Fitting a nanobody to a Streptomyces acyl carrier protein

This site on a Streptomyces acyl carrier protein mixes oily helical surfaces with acidic side chains and exposed loop backbone. A binder must cover the oily parts without stranding polar groups away from water. Everything said here about binding is deduced from computed structures, with nothing measured in a laboratory.

The target sequence is: MATTRRETLEDLIHWRRDLPELRAALRRHTGPATVTFTRSHAAAALERTIAGLAIPSQLAAWTQAVHFEEDVDINDNDLDLLTQFLLELSTPELFTPVTLATCQHWLVRLRSTLDG

The starting nanobody is: QVQLVESGGGLVQAGDSLRLSCAASGRTDGIFAMAWFRQAPGKEREFVAAIIFRYGSTYYADSVRGRFTISKDNAKNTVNLRMNSLKSEDTAIYYCAAMTAYEDDESNDPYVKHYWGQGTQVTVSS

Predicted complex (target, then binder):
């Protein structure tokens, strides 16, 4: 099955594939495409890590890939919240280390503001 | 490779306003965010405010939200911190940080690095 840039960007924000594979595919597919990063994508990545399906260092690397991808837009209604999520988890040396506790804290934050 | 110079610090009274500036020079093309941190005597350095260049989004520590405003001068690689309604608790050395992402020559993966200024003292008397 042929993979387009949009399909690869969707796989990235849903974290459907290993990160090295996603990075390689994005370098191959350079046409115009845009996807939107949402609270649901962030929450799912946190849930994956809390469940032990990924380790915190993998979450940090995934967050960097999403944050630095220019073709990933951020949902306007959640811009400040999601850019804070992306910045803090992509540069943990300046903020808080990515741990299970950090993931749980962020998940609570993302869920509590979904209704507000 | 990035040099940061803070300015605008000084001695002010509680309730006053003050404006800090941070000018970035050198290899500035990789800067994706700039932030202010502060360190009071005997305390750990703490986050104050950040601005993310691509999105224009800003966010603040709870202790300063509503009083401080971070902004970027689009004509320069300069960010400002306008500090209103200053309190004695705001007394600290304020540090500018720049966060950069460059492509690693061999792996093509992003290489994230950050830089600090030397700091500017803000003292708020009661």
């Amino acid at each position: 099955m042929a993979t387009t840039r949009r399909e690869t960007l969707e796989d990235l924000i849903h974290w459907r594939r290993d990160l090295p594979e996603l990075r390689a595919a994005l370098r191959r597919h350079t046409g115009p495409a845009t996807v939107t990063f949402t609270r649901s994508h962030a929450a799912a990545a946190l849930e994956r890590t809390i469940a032990g399906l990924a380790i915190p260092s993998q979450l940090a690397a995934w967050t960097q890939a999403v944050h630095f991808e220019e073709d990933v837009d951020i949902n306007d209604n959640d811009l400040d919240l999601l850019t804070q999520f992306l910045l803090e988890l992509s540069t943990p040396e300046l903020f808080t280390p990515v741990t299970l506790a950090t993931c749980q804290h962020w998940l609570v934050r993302l869920r509590s503001t979904l209704d507000g | 490779q990035v040099q940061l110079v803070e300015s605008g610090g000084g001695l002010v009274q509680a309730g006053d306003s003050l404006r800090l500036s941070c000018a970035a020079s050198g290899r500035t093309d990789g800067i994706f965010a700039m932030a202010w941190f502060r360190q009071a005597p005997g305390k750990e350095r703490e986050f104050v405010a950040a601005i993310i260049f691509r999105y224009g989004s800003t966010y603040y520590a709870d202790s300063v939200r509503g009083r401080f405003t971070i902004s970027k001068d689009n004509a320069k690689n300069t960010v400002n911190l306008r500090m209103n309604s200053l309190k004695s608790e705001d007394t600290a050395i304020y540090y500018c940080a720049a966060m950069t992402a460059y492509e690693d020559d061999e792996s093509n993966d992003p290489y994230v690095k950050h830089y600090w200024g030397q700091g500017t003292q803000v003292t708020v008397s009661s």

Numbering runs sequentially along each chain, with no antibody scheme. Each step makes swaps in the nanobody and is compared with the parent sequence, the best design so far.

What happens with R54A, S57Q and Y59R together in CDR2? Arg54 hydrogen-bonds to the target's backbone at His67 and Glu69, Ser57 bonds to its Thr83, and Tyr59 lies against its Gln84 and Leu87. The combination is computed to be strongly unfavorable. No reliable binding arrangement emerges, and no single swap can be blamed.

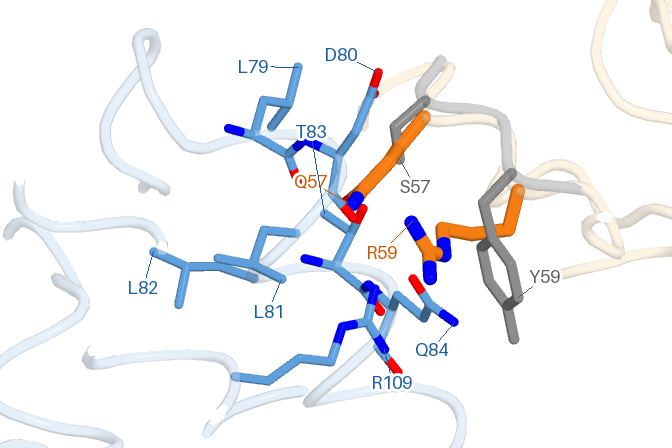
Y59R and S57Q are overlaid on the parent's pose near target Asp80, Thr83 and Gln84, with old side chains gray, new ones orange and target residues blue. In every panel, a dashed line is a polar contact in that particular model; only those that persist from model to model count as bonds in the text.

Does V112S suit a CDR3 position that rests on the target's Phe68? It is computed to be unfavorable. Serine still touches Phe68, and binder His114 gains a hydrogen bond to target Glu93, but a small hydroxyl side chain probably covers the ring less well.

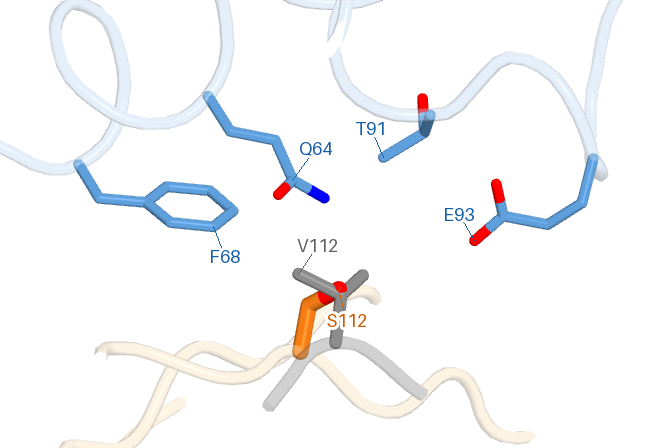
V112S appears beside target Gln64, Phe68 and Glu93.

What about R54K alone, where arginine bonds to the target's backbone and leans on its Glu70? This is computed to be neutral, and the parent sequence stays. Lysine bonds to the backbone of target Glu69, Glu70 and Val72, suggesting that either positively charged donor can serve.

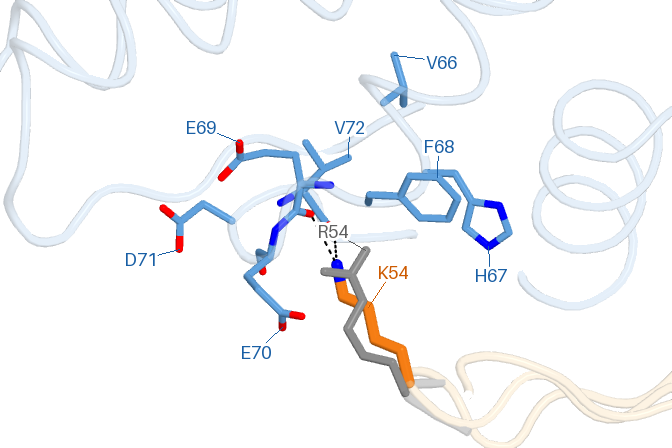
R54K is shown with target Val66 through Val72.

What if R54K comes with N108G and K113E? In CDR3, Asn108 only grazes the target's Arg27, and Lys113 has no lasting contact. The trio is computed to be favorable and becomes the parent sequence. Lys54 bonds to the backbone of target Glu69 and Val72, while the other positions remain peripheral. Since R54K alone is neutral, the gain presumably involves at least one CDR3 swap, though the contacts do not explain it.

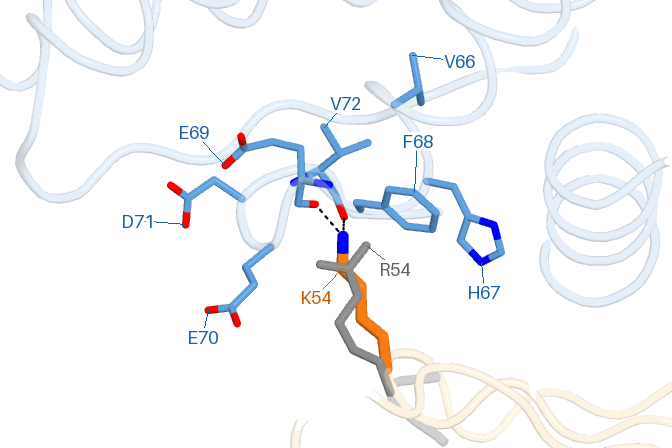
R54K sits near target Glu69, Glu70 and Val72.

How do Y55E and S57V fare? Tyr55 touches the target's Ile74, Leu79 and Thr83 and bonds to its Val72 backbone, while Ser57 bonds to Thr83. The pair is computed to be strongly unfavorable. Glu55 keeps only Ile74, and Val57 adds target Asp80 but cannot hydrogen-bond to Thr83. Both that loss and a charge beside oily residues could be costly.

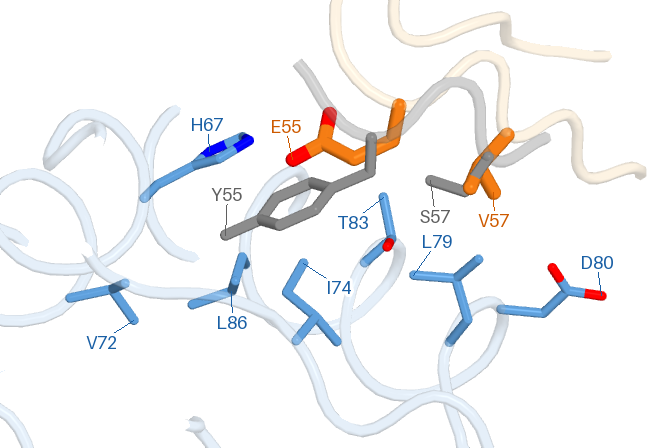
Y55E and S57V are drawn with target Ile74, Leu79 and Thr83.

What does M99A do, shortening a CDR3 methionine that contacts the target's Thr91 and Leu94? The swap is computed to be favorable and is carried forward. Alanine only brushes those residues, so the benefit may come from relieving crowding.

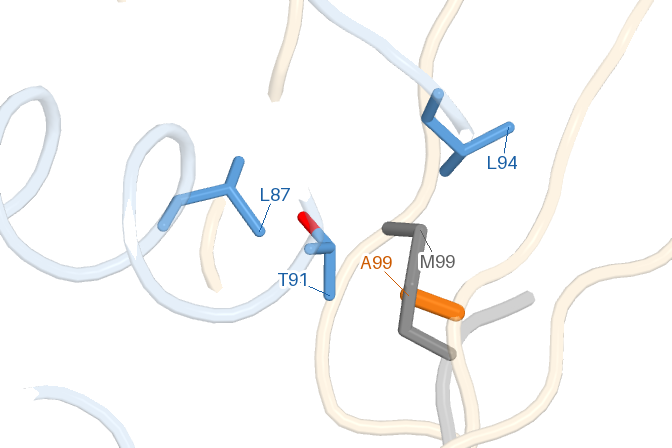
M99A faces target Leu87, Thr91 and Leu94.

What follows from F32V, S107N and D109T? Phe32 in CDR1 meets the target's His67, Phe68 and Leu87, Ser107 has no stable partner, and Asp109 forms a salt bridge with target Arg23. The result is computed to be strongly unfavorable, with no dependable placement of the nanobody. Losing the ring, the charge or both could be responsible.

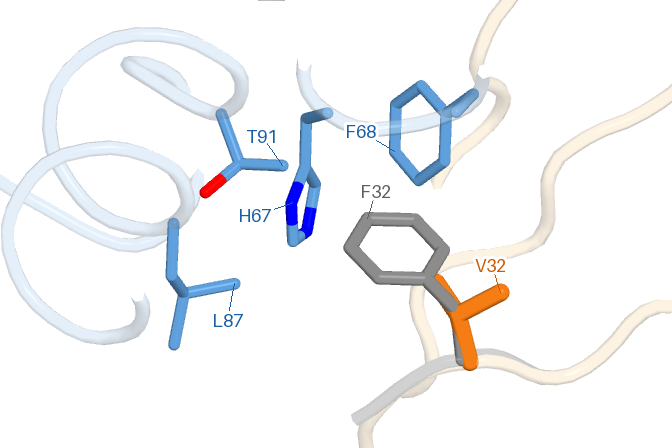
F32V is shown among target His67, Phe68 and Leu87.

How about Y55S, Y59F and S107D? Tyr55 covers the target's Ile74, Leu79 and Thr83, Tyr59 now bonds to its Glu88, and Ser107 remains unengaged. This set is computed to be strongly unfavorable. The complex is too uncertain to interpret, although removing a ring and a bonding hydroxyl plausibly loosens CDR2.

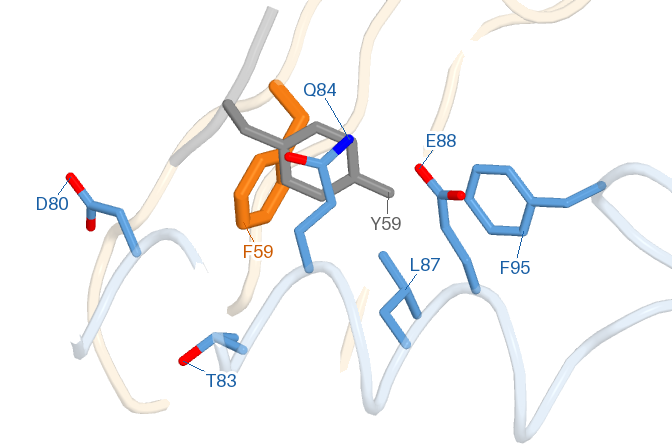
Y59F appears with target Gln84, Leu87 and Glu88.

What comes of adding hydroxyls through A99S and V112T? Ala99 skims the target's Thr91 and Leu94, and Val112 presses on its Gln64 and Phe68. Together they are computed to be strongly unfavorable. Ser99 just reaches Leu94, and Thr112 retains only Phe68. Polar groups may be poorly accommodated beside these hydrophobic residues.

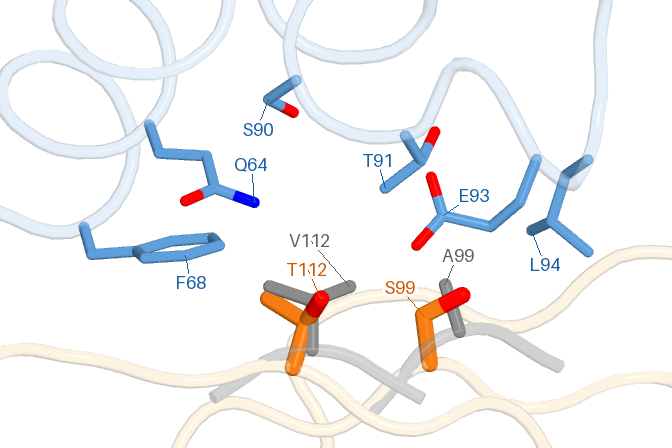
V112T and A99S lie near target Gln64, Phe68 and Leu94.

How does CDR2 respond to I52V and Y55F? Ile52 contacts the target's Thr83 and Leu87, and Tyr55 its Ile74, Leu79 and Thr83. The pair is computed to be favorable and joins the parent sequence. Val52 keeps its partners, Phe55 shifts to target Asp73, Ile74 and Leu86, and Lys54 gains a bond to the target's Val66 backbone. A ring without a hydroxyl may settle better here, but the swaps' contributions cannot be separated.

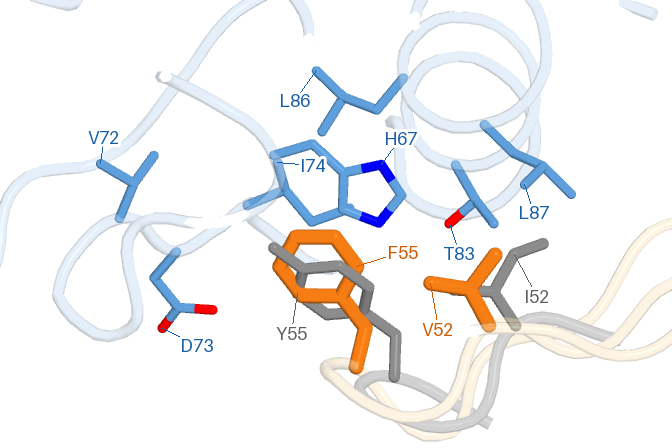
Y55F and I52V are shown with target Asp73, Ile74, Leu86 and Leu87.

What about A33I, enlarging a CDR1 alanine that touches the target's Leu87? It is computed to be strongly unfavorable. Isoleucine additionally reaches target Phe95, but binder Ser57 and Tyr59 lose their hydrogen bonds. The added bulk seems to push CDR2 out of place.

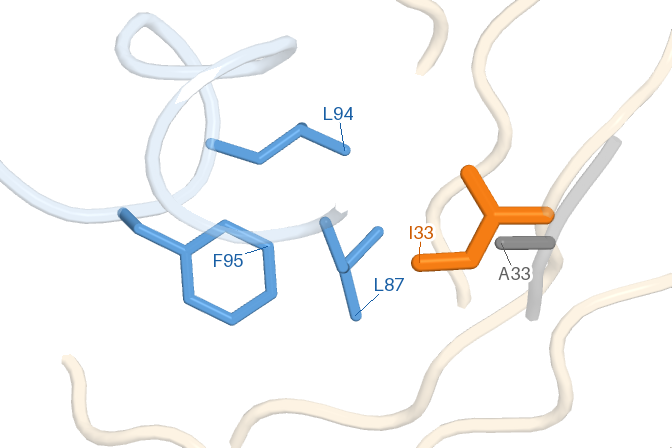
A33I is drawn beside target Leu87, Leu94 and Phe95.

Does S57Y suit the spot where serine contacts the target's Leu79 and bonds to its Thr83? The swap is computed to be strongly unfavorable. Tyrosine adds contact with target Ile74, and binder Arg65 gains a salt bridge to target Asp80, yet the Thr83 bond disappears. A short, well-placed hydroxyl apparently matters more than extra surface.

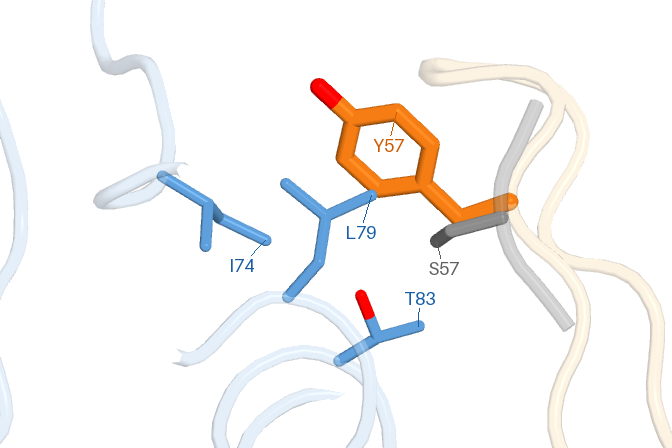
S57Y appears with target Ile74, Leu79 and Thr83.

What does F55S do to the ring's seat among the target's Asp73, Ile74 and Leu86? The change is computed to be strongly unfavorable. Serine makes no persistent contact, and binder Ser57 loses its hydrogen bond, suggesting that the ring also steadies its neighbors.

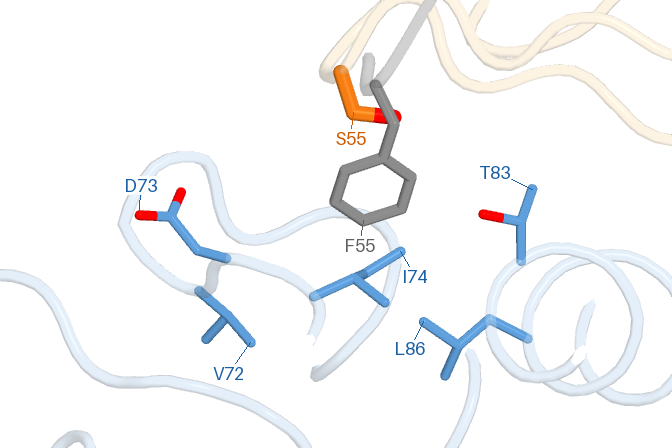
F55S is shown near target Asp73, Ile74 and Leu86.

How does Y59F behave alone, where tyrosine lies along the target's Thr83, Gln84 and Leu87 and bonds to its Glu88? It is computed to be unfavorable. Phenylalanine stays on that helix and adds its Asp80 but loses Glu88, while binder Lys54 gives up some backbone bonds. The hydroxyl probably helps align CDR2.

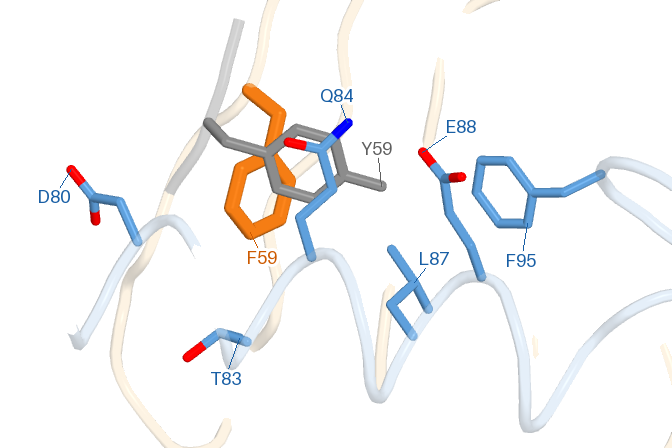
Y59F lies beside target Asp80, Gln84, Leu87 and Glu88.

And F32V by itself, replacing a ring set against the target's His67 and Phe68? This is computed to be strongly unfavorable. Valine retains only Phe68, and binder Lys54 loses its bonds to target Val66 and His67. Valine is likely too short to span both rings.

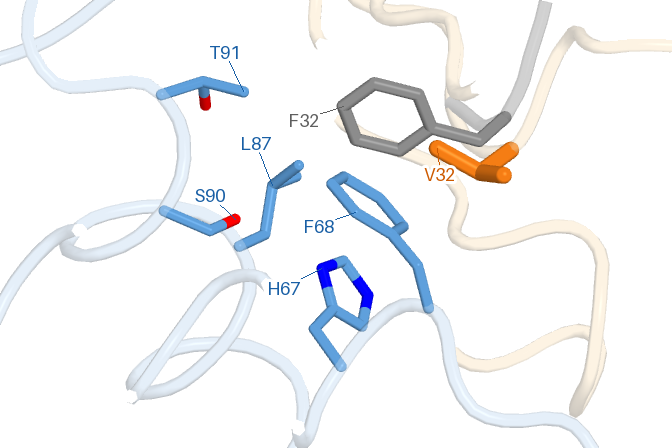
F32V is drawn with target His67, Phe68 and Leu87.

What happens with Y59W and V112K, where tyrosine bonds to the target's Glu88 and valine touches its Gln64 and Phe68? The pair is computed to be strongly unfavorable. Trp59 loses Glu88, while Lys112 leaves Phe68, forming a salt bridge with target Glu93 and a bond to the target's Ser90 backbone. The new polar links apparently cannot repay the losses.

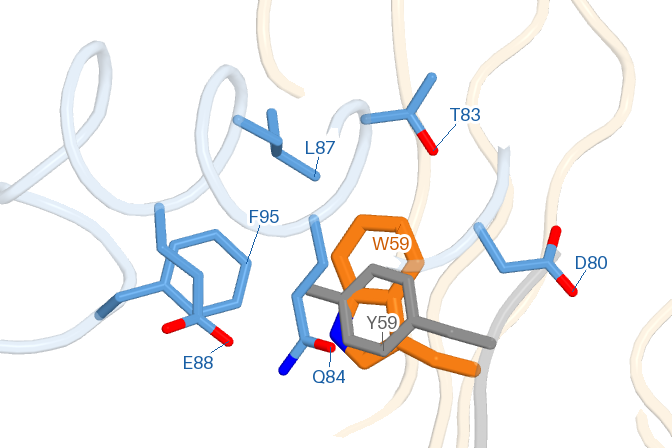
Y59W appears near target Thr83, Gln84, Leu87 and Glu88.

How does S57Q fare, putting a longer polar side chain where serine bonds to the target's Thr83? It is computed to be unfavorable. Glutamine still touches target Leu79 and Thr83 but makes no hydrogen bond, so reach seems to matter as well as polarity.

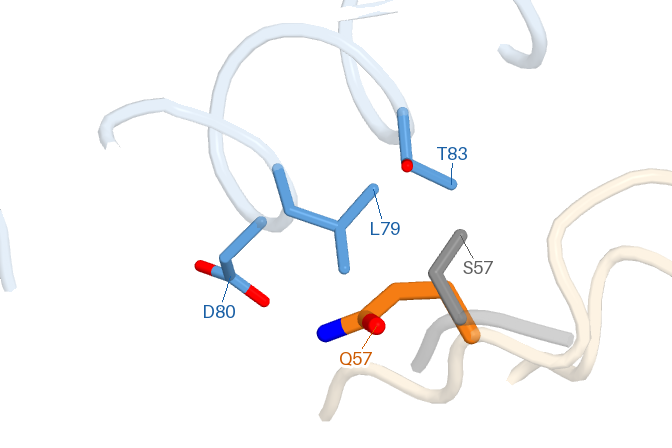
S57Q is shown with target Leu79, Asp80 and Thr83.

What results from A33V, K54N and F55M? Ala33 touches the target's Leu87, Lys54 bonds to its backbone, and Phe55 contacts its Asp73, Ile74 and Leu86. The combination is computed to be strongly unfavorable and yields no trustworthy complex. Added bulk, a shorter donor and a missing ring are all possible causes.

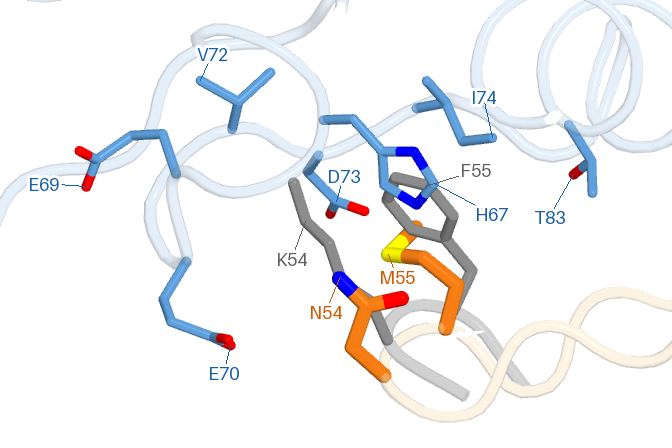
K54N and F55M are overlaid on the parent's pose near target His67, Glu69, Val72 and Ile74.

The best design overall carries I52V, R54K, Y55F, M99A, N108G and K113E. It is computed to be far more favorable than the start, with a confidently predicted interface.

Its sequence is: QVQLVESGGGLVQAGDSLRLSCAASGRTDGIFAMAWFRQAPGKEREFVAAIVFKFGSTYYADSVRGRFTISKDNAKNTVNLRMNSLKSEDTAIYYCAAATAYEDDESGDPYVEHYWGQGTQVTVSS

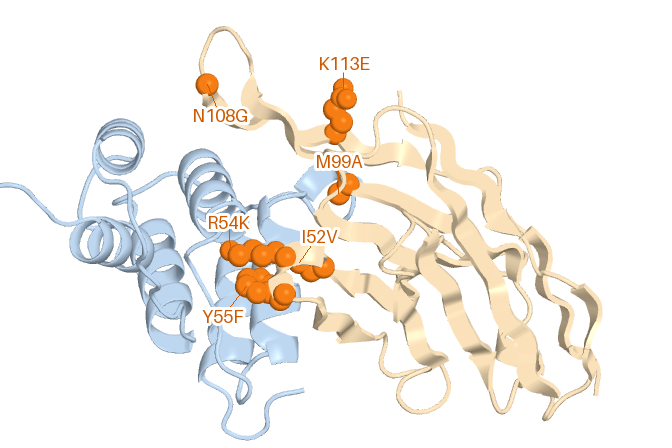
The whole final complex shows the target in pale blue, the binder in pale orange and the changed side chains as orange spheres.

The predictions favor a binder with aromatic rings at position 32, against the target's His67 and Phe68, and at 55, beside its Ile74 and Leu86. They favor precisely placed polar groups: lysine or arginine at 54 for the target's backbone, serine at 57 for its Thr83, and tyrosine at 59 for its Glu88. Compact nonpolar side chains suit the spaces between, with alanine at 33 and 99 and valine at 52 and 112. Binder Phe37, Phe47 and Trp116 cover target Leu94 and Phe95, and binder Asp109 pairs with target Arg23, though no step isolates their value. The predictions discourage shrinking the rings, enlarging positions 33 or 57, making 112 polar, and trading the hydrogen bonds at 57 and 59 for more packing.